# Nanobody substitutions against a cyclic nucleotide-binding domain protein

A target leucine, placed where a helix gives way to a loop, sat at the center of this site on a cyclic nucleotide-binding domain-containing protein from Hyphomicrobiales. All structures here were modeled, and every effect on binding is a computed estimate that no experiment has tested.

Target sequence: MNRLTFRKGETISQRDTALTSLMIGRSGVVAIDERDDNETLELSRLAPGDFFGERGVLLGALEFADYRALTAAVIYEVPKDKIAQIMRERPAIAEELALLLDNRTRAEEALHRDDHPHASAHQLALSKRIRQLSMV

Starting nanobody: EVQLVESGGGQVETGGSLRLSCQASGSTSSITNMAWFRQRPGKEREFVATIDYDIGLTTYGSSVKGRFTISRDNAKSTVYLQMNSLKPEDTAVYYCYAVTRYGQSWGQGTQVTVSS

Backbone model:
């Protein structure tokens, strides 16, 4: 697990990138931005405990949006091979990640704009468990 | 520059099995991930299974876990979906999906119909 820091306004990840790590917010707020004809539209925000990158890690899929540090931010980066190890060792986590991927994929198909709903208690608990398991 | 052609769809009774194939052609050495999605009548396209070519990780949607198996034949650039214990709710168009270093590609789909 790597600890990354960003200043306010820095780009964390660009659109059309296939992330190879799960990105877990430790502190600060991350904006999810859609670019359209040189305009930026903020689609949603990630608070500490939220994560992204599951589409790249599990599917190899490209991110559809930019991720920008709205405030100074700290992100835990959990590499794909570590996620795979966790999923093999903890079937319950694997099932939760698969369900999350399915839900986010269906929401993206239906709405195009609301693909990161507010973090639920289950999502925050999941990210905390993954973070703790990746610290070793 | 990868083209995907699905095959193996058809009609089968509840409890039956089918094996879908997805043949990739073109720049197949650039493939990093393959997946199956499906679109059930009146619903959005949903994730079914994926396989990572680098580390071999497979992941399944909760509605198919334990019944479906994704596998690959490296020599033929082919990915399979073995579907066992089929249910009427598995009726859908099944799409092959590939990710390469150059982008992503979808197949045109193959129909699976599970009758009671």
């Amino acid at each position: 697990m790597n600890r990354l820091t960003f200043r306010k306004g820095e780009t964390i990840s660009q659109r059309d990138t296939a992330l190879t790590s799960l990105m877990i917010g430790r502190s600060g707020v991350v904006a999810i931005d859609e670019r359209d004809d040189n305009e930026t539209l903020e689609l949603s925000r990630l608070a500490p405990g939220d994560f992204f990158g599951e589409r790249g890690v599990l599917l190899g899929a490209l991110e559809f949006a930019d991720y920008r540090a709205l405030t100074a931010a700290v992100i835990y980066e959990v590499p794909k091979d570590k996620i795979a190890q966790i999923m093999r060792e903890r079937p319950a986590i694997a099932e939760e990640l698969a369900l999350l991927l399915d839900n986010r994929t269906r929401a993206e198909e239906a709405l195009h704009r609301d693909d990161h709903p507010h973090a639920s208690a289950h999502q925050l608990a999941l990210s905390k468990r993954i973070r703790q398991l990746s610290m070793v | 520059e990868v083209q995907l052609v699905e095959s193996g769809g058809g009609q089968v009774e509840t409890g039956g099995s089918l094996r879908l194939s997805c043949q990739a052609s073109g720049s197949t050495s650039s493939i990093t991930n393959m997946a199956w999605f499906r679109q059930r009548p009146g619903k959005e396209r949903e994730f079914v299974a994926t396989i990572d070519y680098d580390i071999g990780l497979t992941t399944y949607g909760s509605s198919v876990k334990g019944r479906f198996t994704i596998s690959r034949d490296n020599a033929k650039s082919t990915v399979y979906l073995q579907m066992n214990s089929l249910k009427p709710e598995d009726t859908a168009v099944y799409y092959c999906y590939a990710v390469t270093r150059y982008g992503q590609s979808w197949g045109q789909g193959t129909q699976v119909t599970v009758s009671s």

Numbering is sequential along each chain and follows no antibody scheme. The leucine, target L59, was surrounded by binder N33, F37, F47 and T50. Nearby, CDR2 met target K80, A84, M87 and A98, while the framework lay along the target's helical stretch from E95 to E109.

## Y53F and Q104E

The first variant, with Y53F in CDR2 and Q104E in CDR3, was predicted to bind more tightly than the starting nanobody. One substitution removed a hydroxyl and the other added a negative charge. Neither position touched the target consistently before or after, so the contacts did not explain the gain. Both were carried forward in the running best.

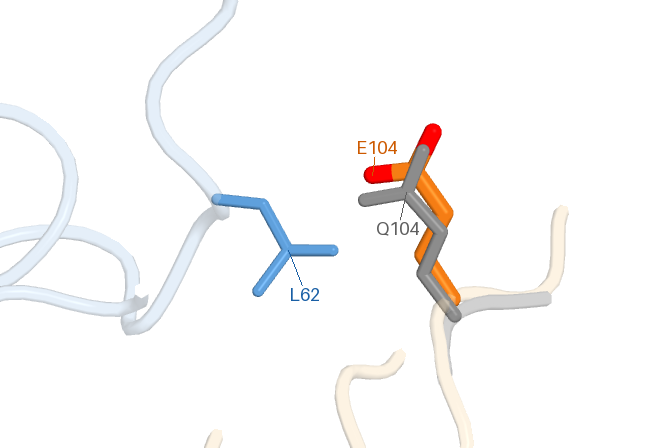
Binder Q104E with target L62, showing the old side chain in gray, the new one in orange and the target residue in blue. Only one of the repeated predictions is pictured each time, with dashes for its possible hydrogen bonds; the text goes by what most predictions agree on, which may be fewer bonds.

## T59H and Y97F

Pairing T59H in CDR2 with Y97F in CDR3 gave a variant predicted to bind far more weakly than the running best. Binder T59 had rested against target A98, and binder Y97 had grazed target L59 and A61. The variant had no reliable placement on the target. Histidine may have been too bulky, but its effect could not be separated from the loss of the tyrosine hydroxyl.

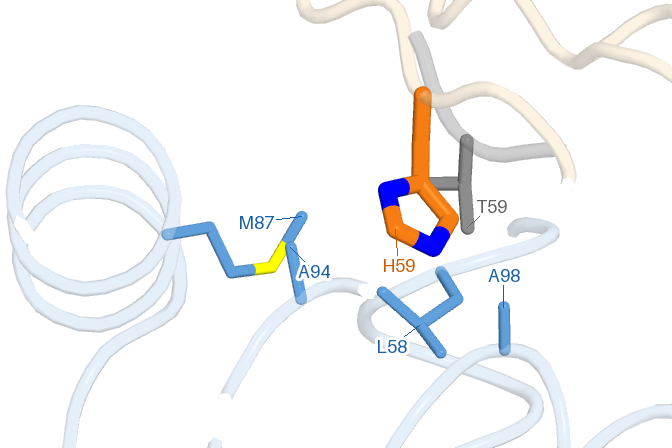
Binder T59H with target L58, M87, A94 and A98.

## D52K and I55L

With D52K and I55L in CDR2, the nanobody was predicted to bind much more weakly. Binder D52 had formed a salt bridge with target K80, and binder I55 had leaned on the same lysine. No dependable complex emerged. Replacing an attraction with two facing positive charges was a plausible cause, although leucine's different branching could also have contributed.

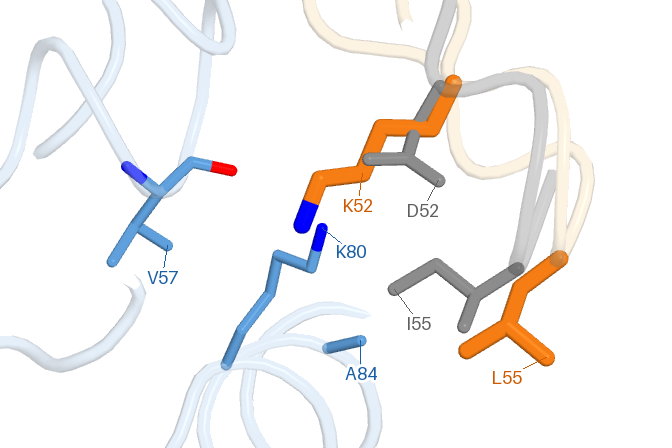
Binder D52K and I55L, laid onto the earlier design's pose, with target V57, K80 and A84.

## Y97K

The CDR3 variant Y97K was predicted to bind more weakly. The tyrosine had brushed target L59 and A61, whereas lysine found no lasting partner. Elsewhere, binder F37 lost contact with target L59, and binder E44 with target E109. Binder S62 gained hydrogen bonding to target D102, and binder E46 no longer sat near that like charge, but this evidently did not compensate. The aromatic ring may have supported the packing around the central leucine.

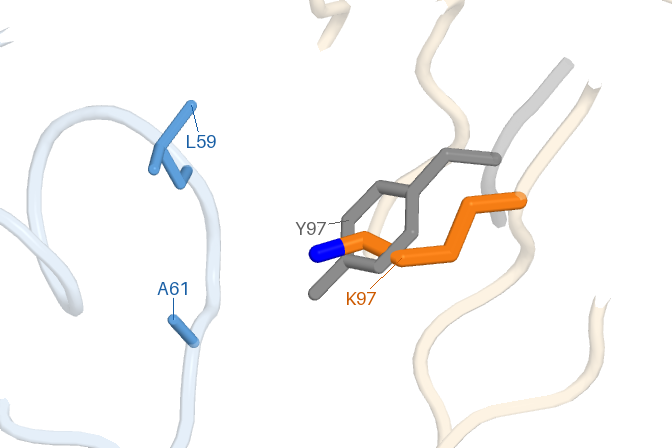
Binder Y97K with target L59 and A61.

## G103S

After G103S in CDR3, the nanobody was predicted to bind about as tightly as before. Glycine had made no steady contact, and serine only skimmed target L62. A small polar group probably had little to offer that nonpolar side chain, and the substitution was not kept.

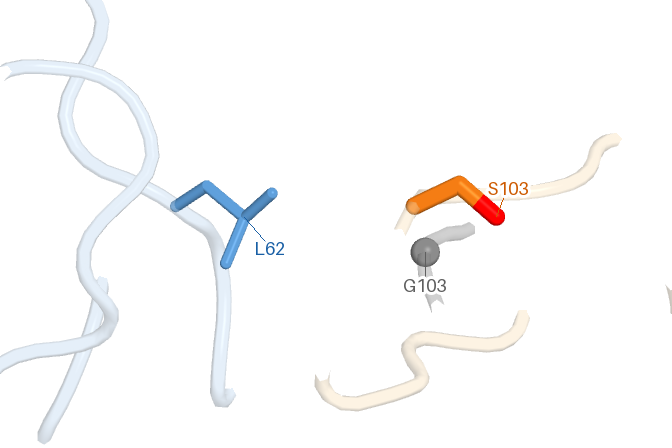
Binder G103S with target L62.

## V99Y

V99Y, also in CDR3, produced a variant predicted to bind far more weakly. Valine had fitted against G60 and A61 in the target loop, and with tyrosine the complex could not be modeled convincingly. Glycine and alanine let a partner approach the backbone closely, which probably left no room for an aromatic ring.

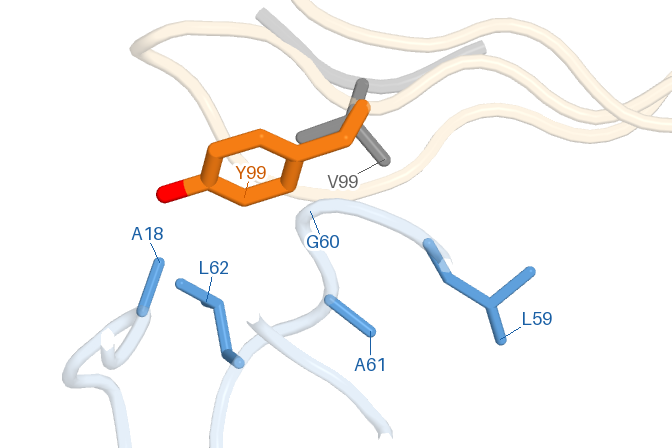
Binder V99Y with target L59, G60, A61 and L62.

## D52L and Y97P

A variant combining D52L in CDR2 and Y97P in CDR3 was predicted to bind much more weakly, and its position on the target was uncertain. Leucine could not reproduce the salt bridge to target K80. Proline removed the ring that had lightly touched target L59 and A61, and it may have distorted the start of CDR3. Either change could have been responsible.

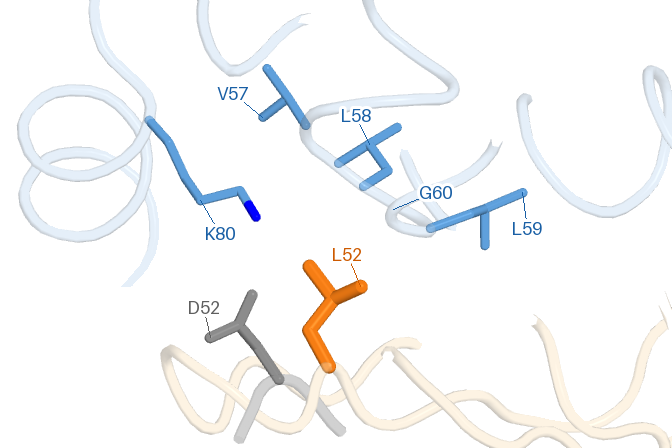
Binder D52L with target V57, L58 and K80.

## A35Y and L57V

Together, A35Y in CDR1 and L57V in CDR2 gave a nanobody predicted to bind far more weakly. Binder A35 had just reached target L59, while binder L57 had covered target A84 and M87. No clear binding arrangement remained. Tyrosine may have crowded the central leucine, or valine may have fallen short of its nonpolar patch.

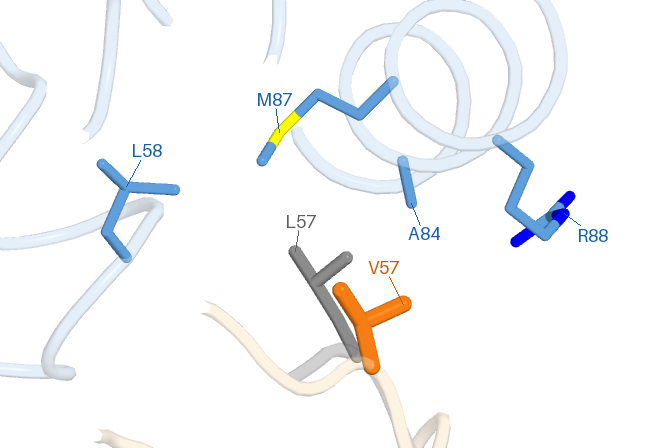
Binder L57V, laid onto the earlier design's pose, with target L58, A84, M87 and R88.

## D52G and T59S

When CDR2 carried D52G and T59S, the nanobody was predicted to bind much more weakly and could not be placed reliably. Glycine removed the carboxylate paired with target K80, and serine trimmed a methyl group from the residue touching target A98. Lost charge pairing, thinner packing and a looser loop were all possible causes.

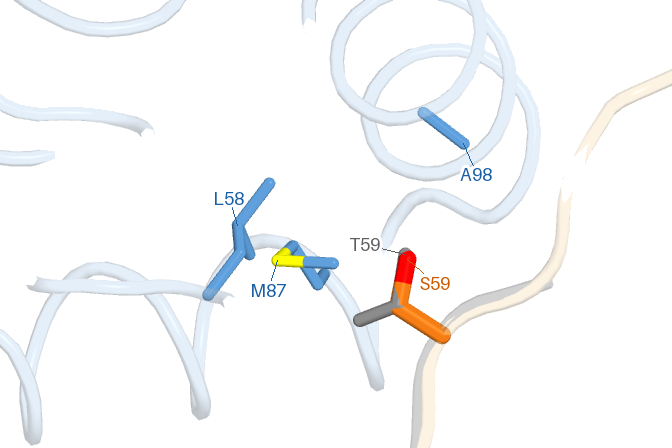
Binder T59S, laid onto the earlier design's pose, with target L58, M87 and A98.

## N33Q

The CDR1 substitution N33Q yielded a variant predicted to bind far more weakly. Asparagine had nestled against target L59 and G60, but glutamine gave no trustworthy complex. Glutamine keeps the amide and adds only a methylene, which suggested that side-chain length mattered this close to the target backbone.

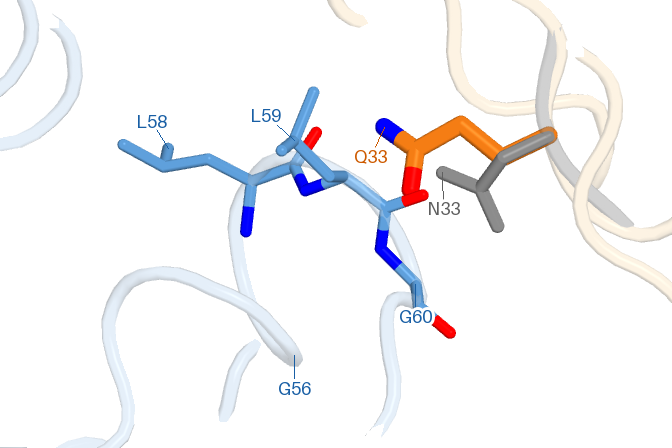
Binder N33Q, laid onto the earlier design's pose, with target G56, L58, L59 and G60.

## T50Q

With T50Q in CDR2, the nanobody was predicted to bind much more weakly. Threonine had hydrogen-bonded to the backbone of target L58 while touching target L59, a double role suited to its hydroxyl and methyl groups. The variant had no well-defined fit, perhaps because glutamine's polar end reached too far to make that bond.

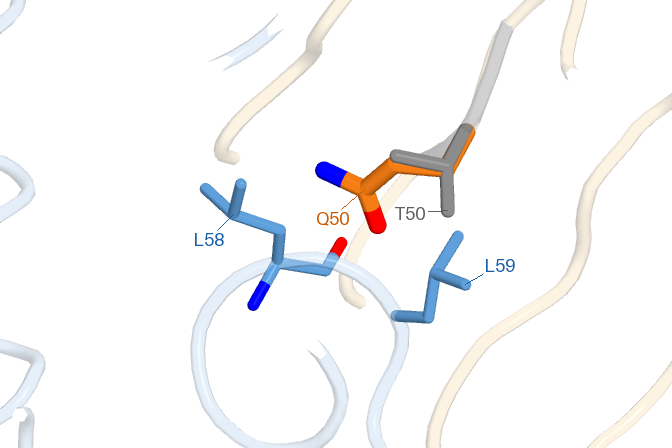
Binder T50Q with target L58 and L59.

## I55L and L57W

The CDR2 pair I55L and L57W made a variant predicted to bind far more weakly. The original residues had lain against target K80 and the target's A84 and M87 patch, respectively, and the new contacts could not be established. Tryptophan may have overfilled the patch, but I55L was never tried alone and could not be ruled out.

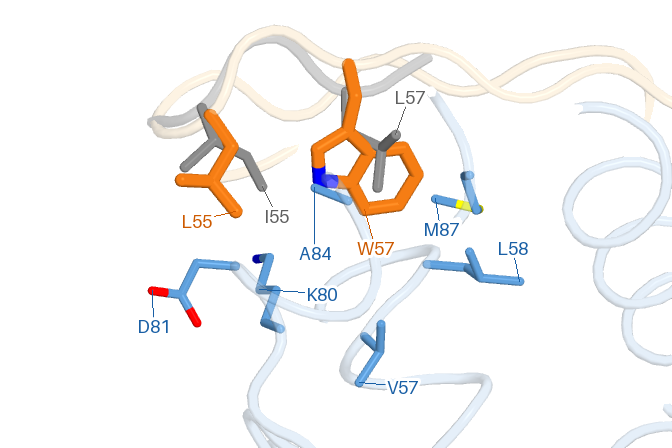
Binder L57W and I55L with target K80, D81, A84 and M87.

## V99F

Carrying V99F in CDR3, the nanobody was predicted to bind much more weakly. Valine's fit against target G60 and A61 gave way to an unreliable model. Phenylalanine fared like tyrosine despite lacking the hydroxyl, pointing to ring bulk as the likely shared problem.

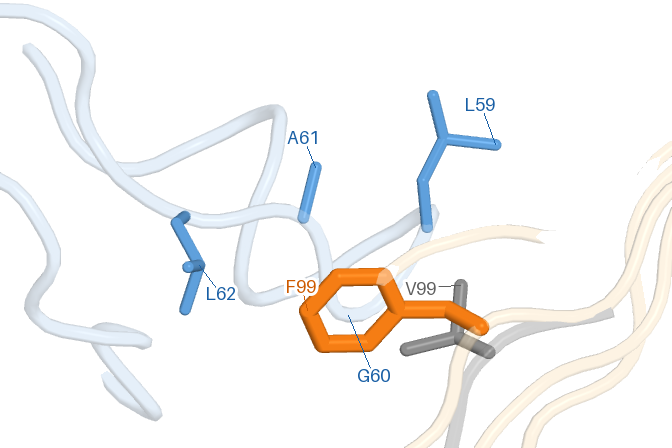
Binder V99F with target L59, G60, A61 and L62.

## T50H and I55V

A variant with T50H and I55V in CDR2 was predicted to bind far more weakly, with no settled position on the target. Histidine put a ring where threonine had met target L59 and the backbone of L58, while valine shortened the side chain beside target K80. Crowding at binder position 50 would agree with T50Q, though this pair did not isolate it.

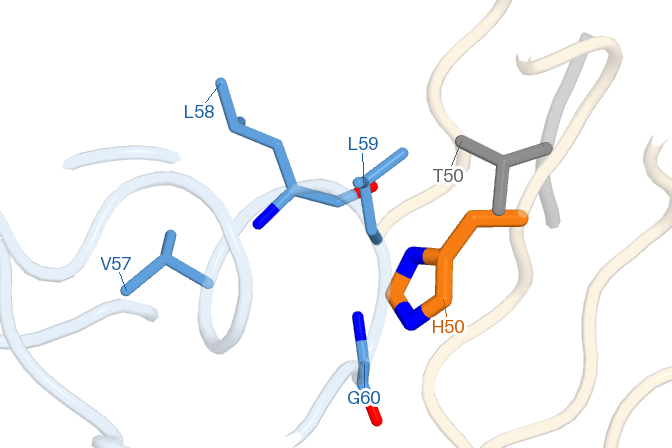
Binder T50H with target V57, L58, L59 and G60.

## V99T

The CDR3 variant V99T was predicted to bind far more tightly and became the running best. Valine had contacted target G60 and A61. Threonine no longer rested on A61, but it stayed against G60 and added a hydrogen bond to the backbone of target L59. Binder N33 also gained a hydrogen bond to the backbone of target L58, and binder F47 settled against target D102.

Threonine has nearly the shape of valine, with a hydroxyl in place of one methyl. It probably satisfied an exposed backbone group while fitting a space too small for tyrosine or phenylalanine.

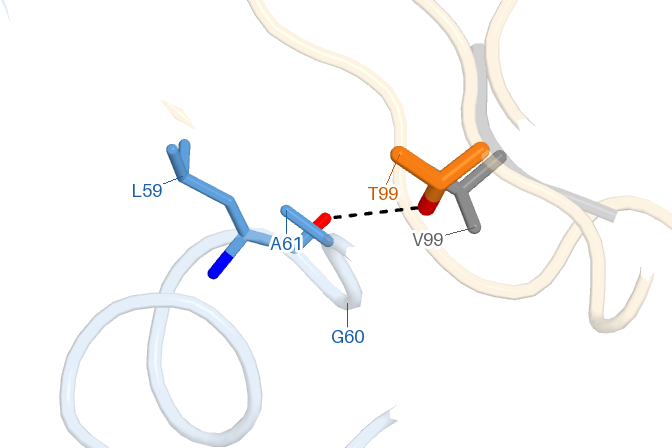
Binder V99T with target L59, G60 and A61.

## T58I and G103S

With T58I in CDR2 and G103S in CDR3, the nanobody was predicted to bind about as tightly as the new running best. Binder position 58 made no steady contact with either side chain, and position 103 grazed target L62 both before and after. Binder T99 gained a hydrogen bond to the backbone of target G60, but binder E46 lost its salt bridge to target R106, and binder K65 its packing against target E95. These shifts may have canceled out, and neither substitution was kept.

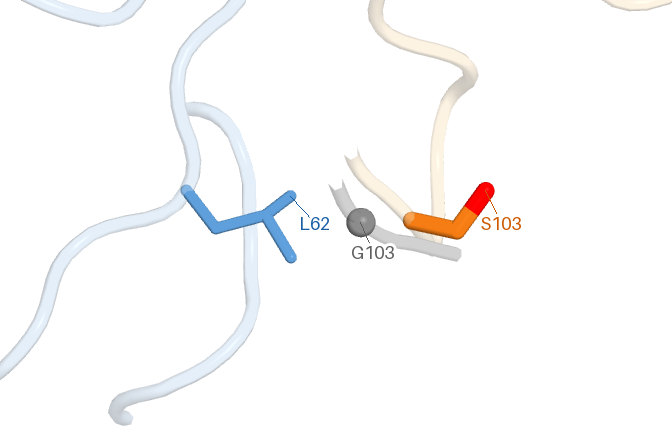
Binder G103S with target L62.

## N33D

N33D in CDR1 gave a variant predicted to bind much more weakly. Aspartate still touched target L59 and G60 but lost the hydrogen bond to the backbone of target L58. Binder D52 gained packing against target K80, while binder E44 parted from target A110. Aspartate matches asparagine in size but lacks its donor group, so the likely cost was a poorly satisfied negative charge beside the target backbone.

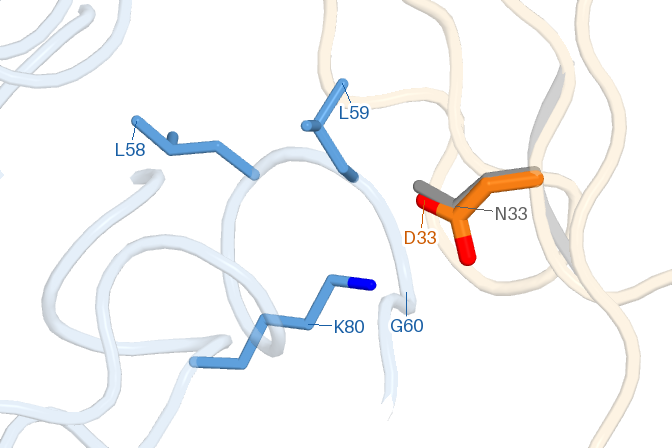
Binder N33D with target L58, L59, G60 and K80.

## T50P and T59K

When T50P and T59K were combined in CDR2, the nanobody was predicted to bind far more weakly, and no credible complex resulted. Proline lacked the hydroxyl suited to bonding with the backbone of target L58 and may have strained the binder's strand. Lysine brought a long, charged side chain to a position that had touched nonpolar target M87 and A98. Their separate effects remained unknown.

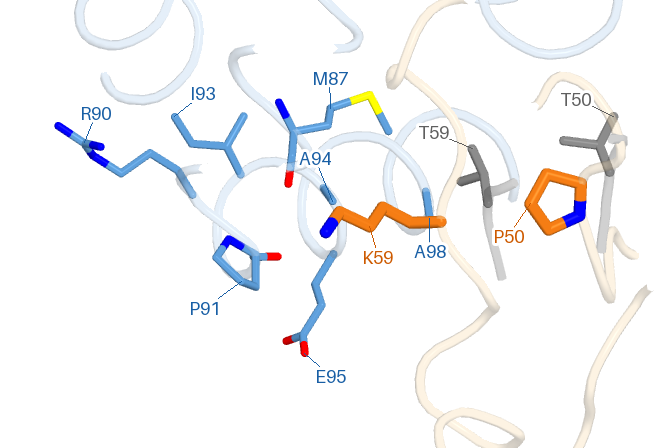
Binder T59K and T50P, laid onto the earlier design's pose, with target M87, A94, E95 and A98.

## The final design

The best design overall carried Y53F, V99T and Q104E. It was predicted to bind far more tightly than the starting nanobody, with moderate confidence in the modeled interface.

Final nanobody: EVQLVESGGGQVETGGSLRLSCQASGSTSSITNMAWFRQRPGKEREFVATIDFDIGLTTYGSSVKGRFTISRDNAKSTVYLQMNSLKPEDTAVYYCYATTRYGESWGQGTQVTVSS

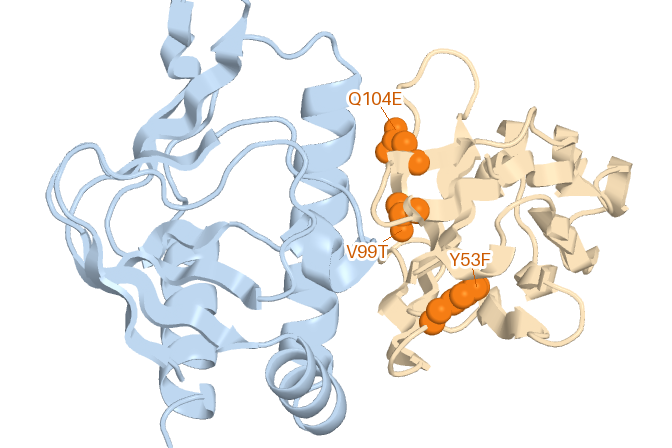
The whole final complex, with the target in pale blue, the binder in pale orange and the side chains that differ from the start as orange spheres.

## What this target wants from a binder

The predictions favored compact, neutral hydrogen-bonding side chains around target L58, L59 and G60. Binder N33, T50 and T99 each combined close packing with a bond to the target backbone, while aromatic binder F37 and F47 covered the central leucine.

Around that center, the favored design kept acidic D52 and aliphatic I55 against target K80, nonpolar L57 against target A84 and M87, and small T59 against target M87 and A98. These binder positions were changed only in pairs, so their individual needs were less certain. Framework R45, E46 and K65 supplied salt bridges to target E109, R106 and E95, respectively. Binder F53 and E104 were favored as a pair, without an evident contact to explain it.

On the binder, the predictions argued against aromatic rings at 99, extra length or negative charge at 33, a longer side chain at 50, and lysine in place of Y97. The clearest predicted gain came from keeping a side chain's shape while giving it a hydrogen bond to the target backbone.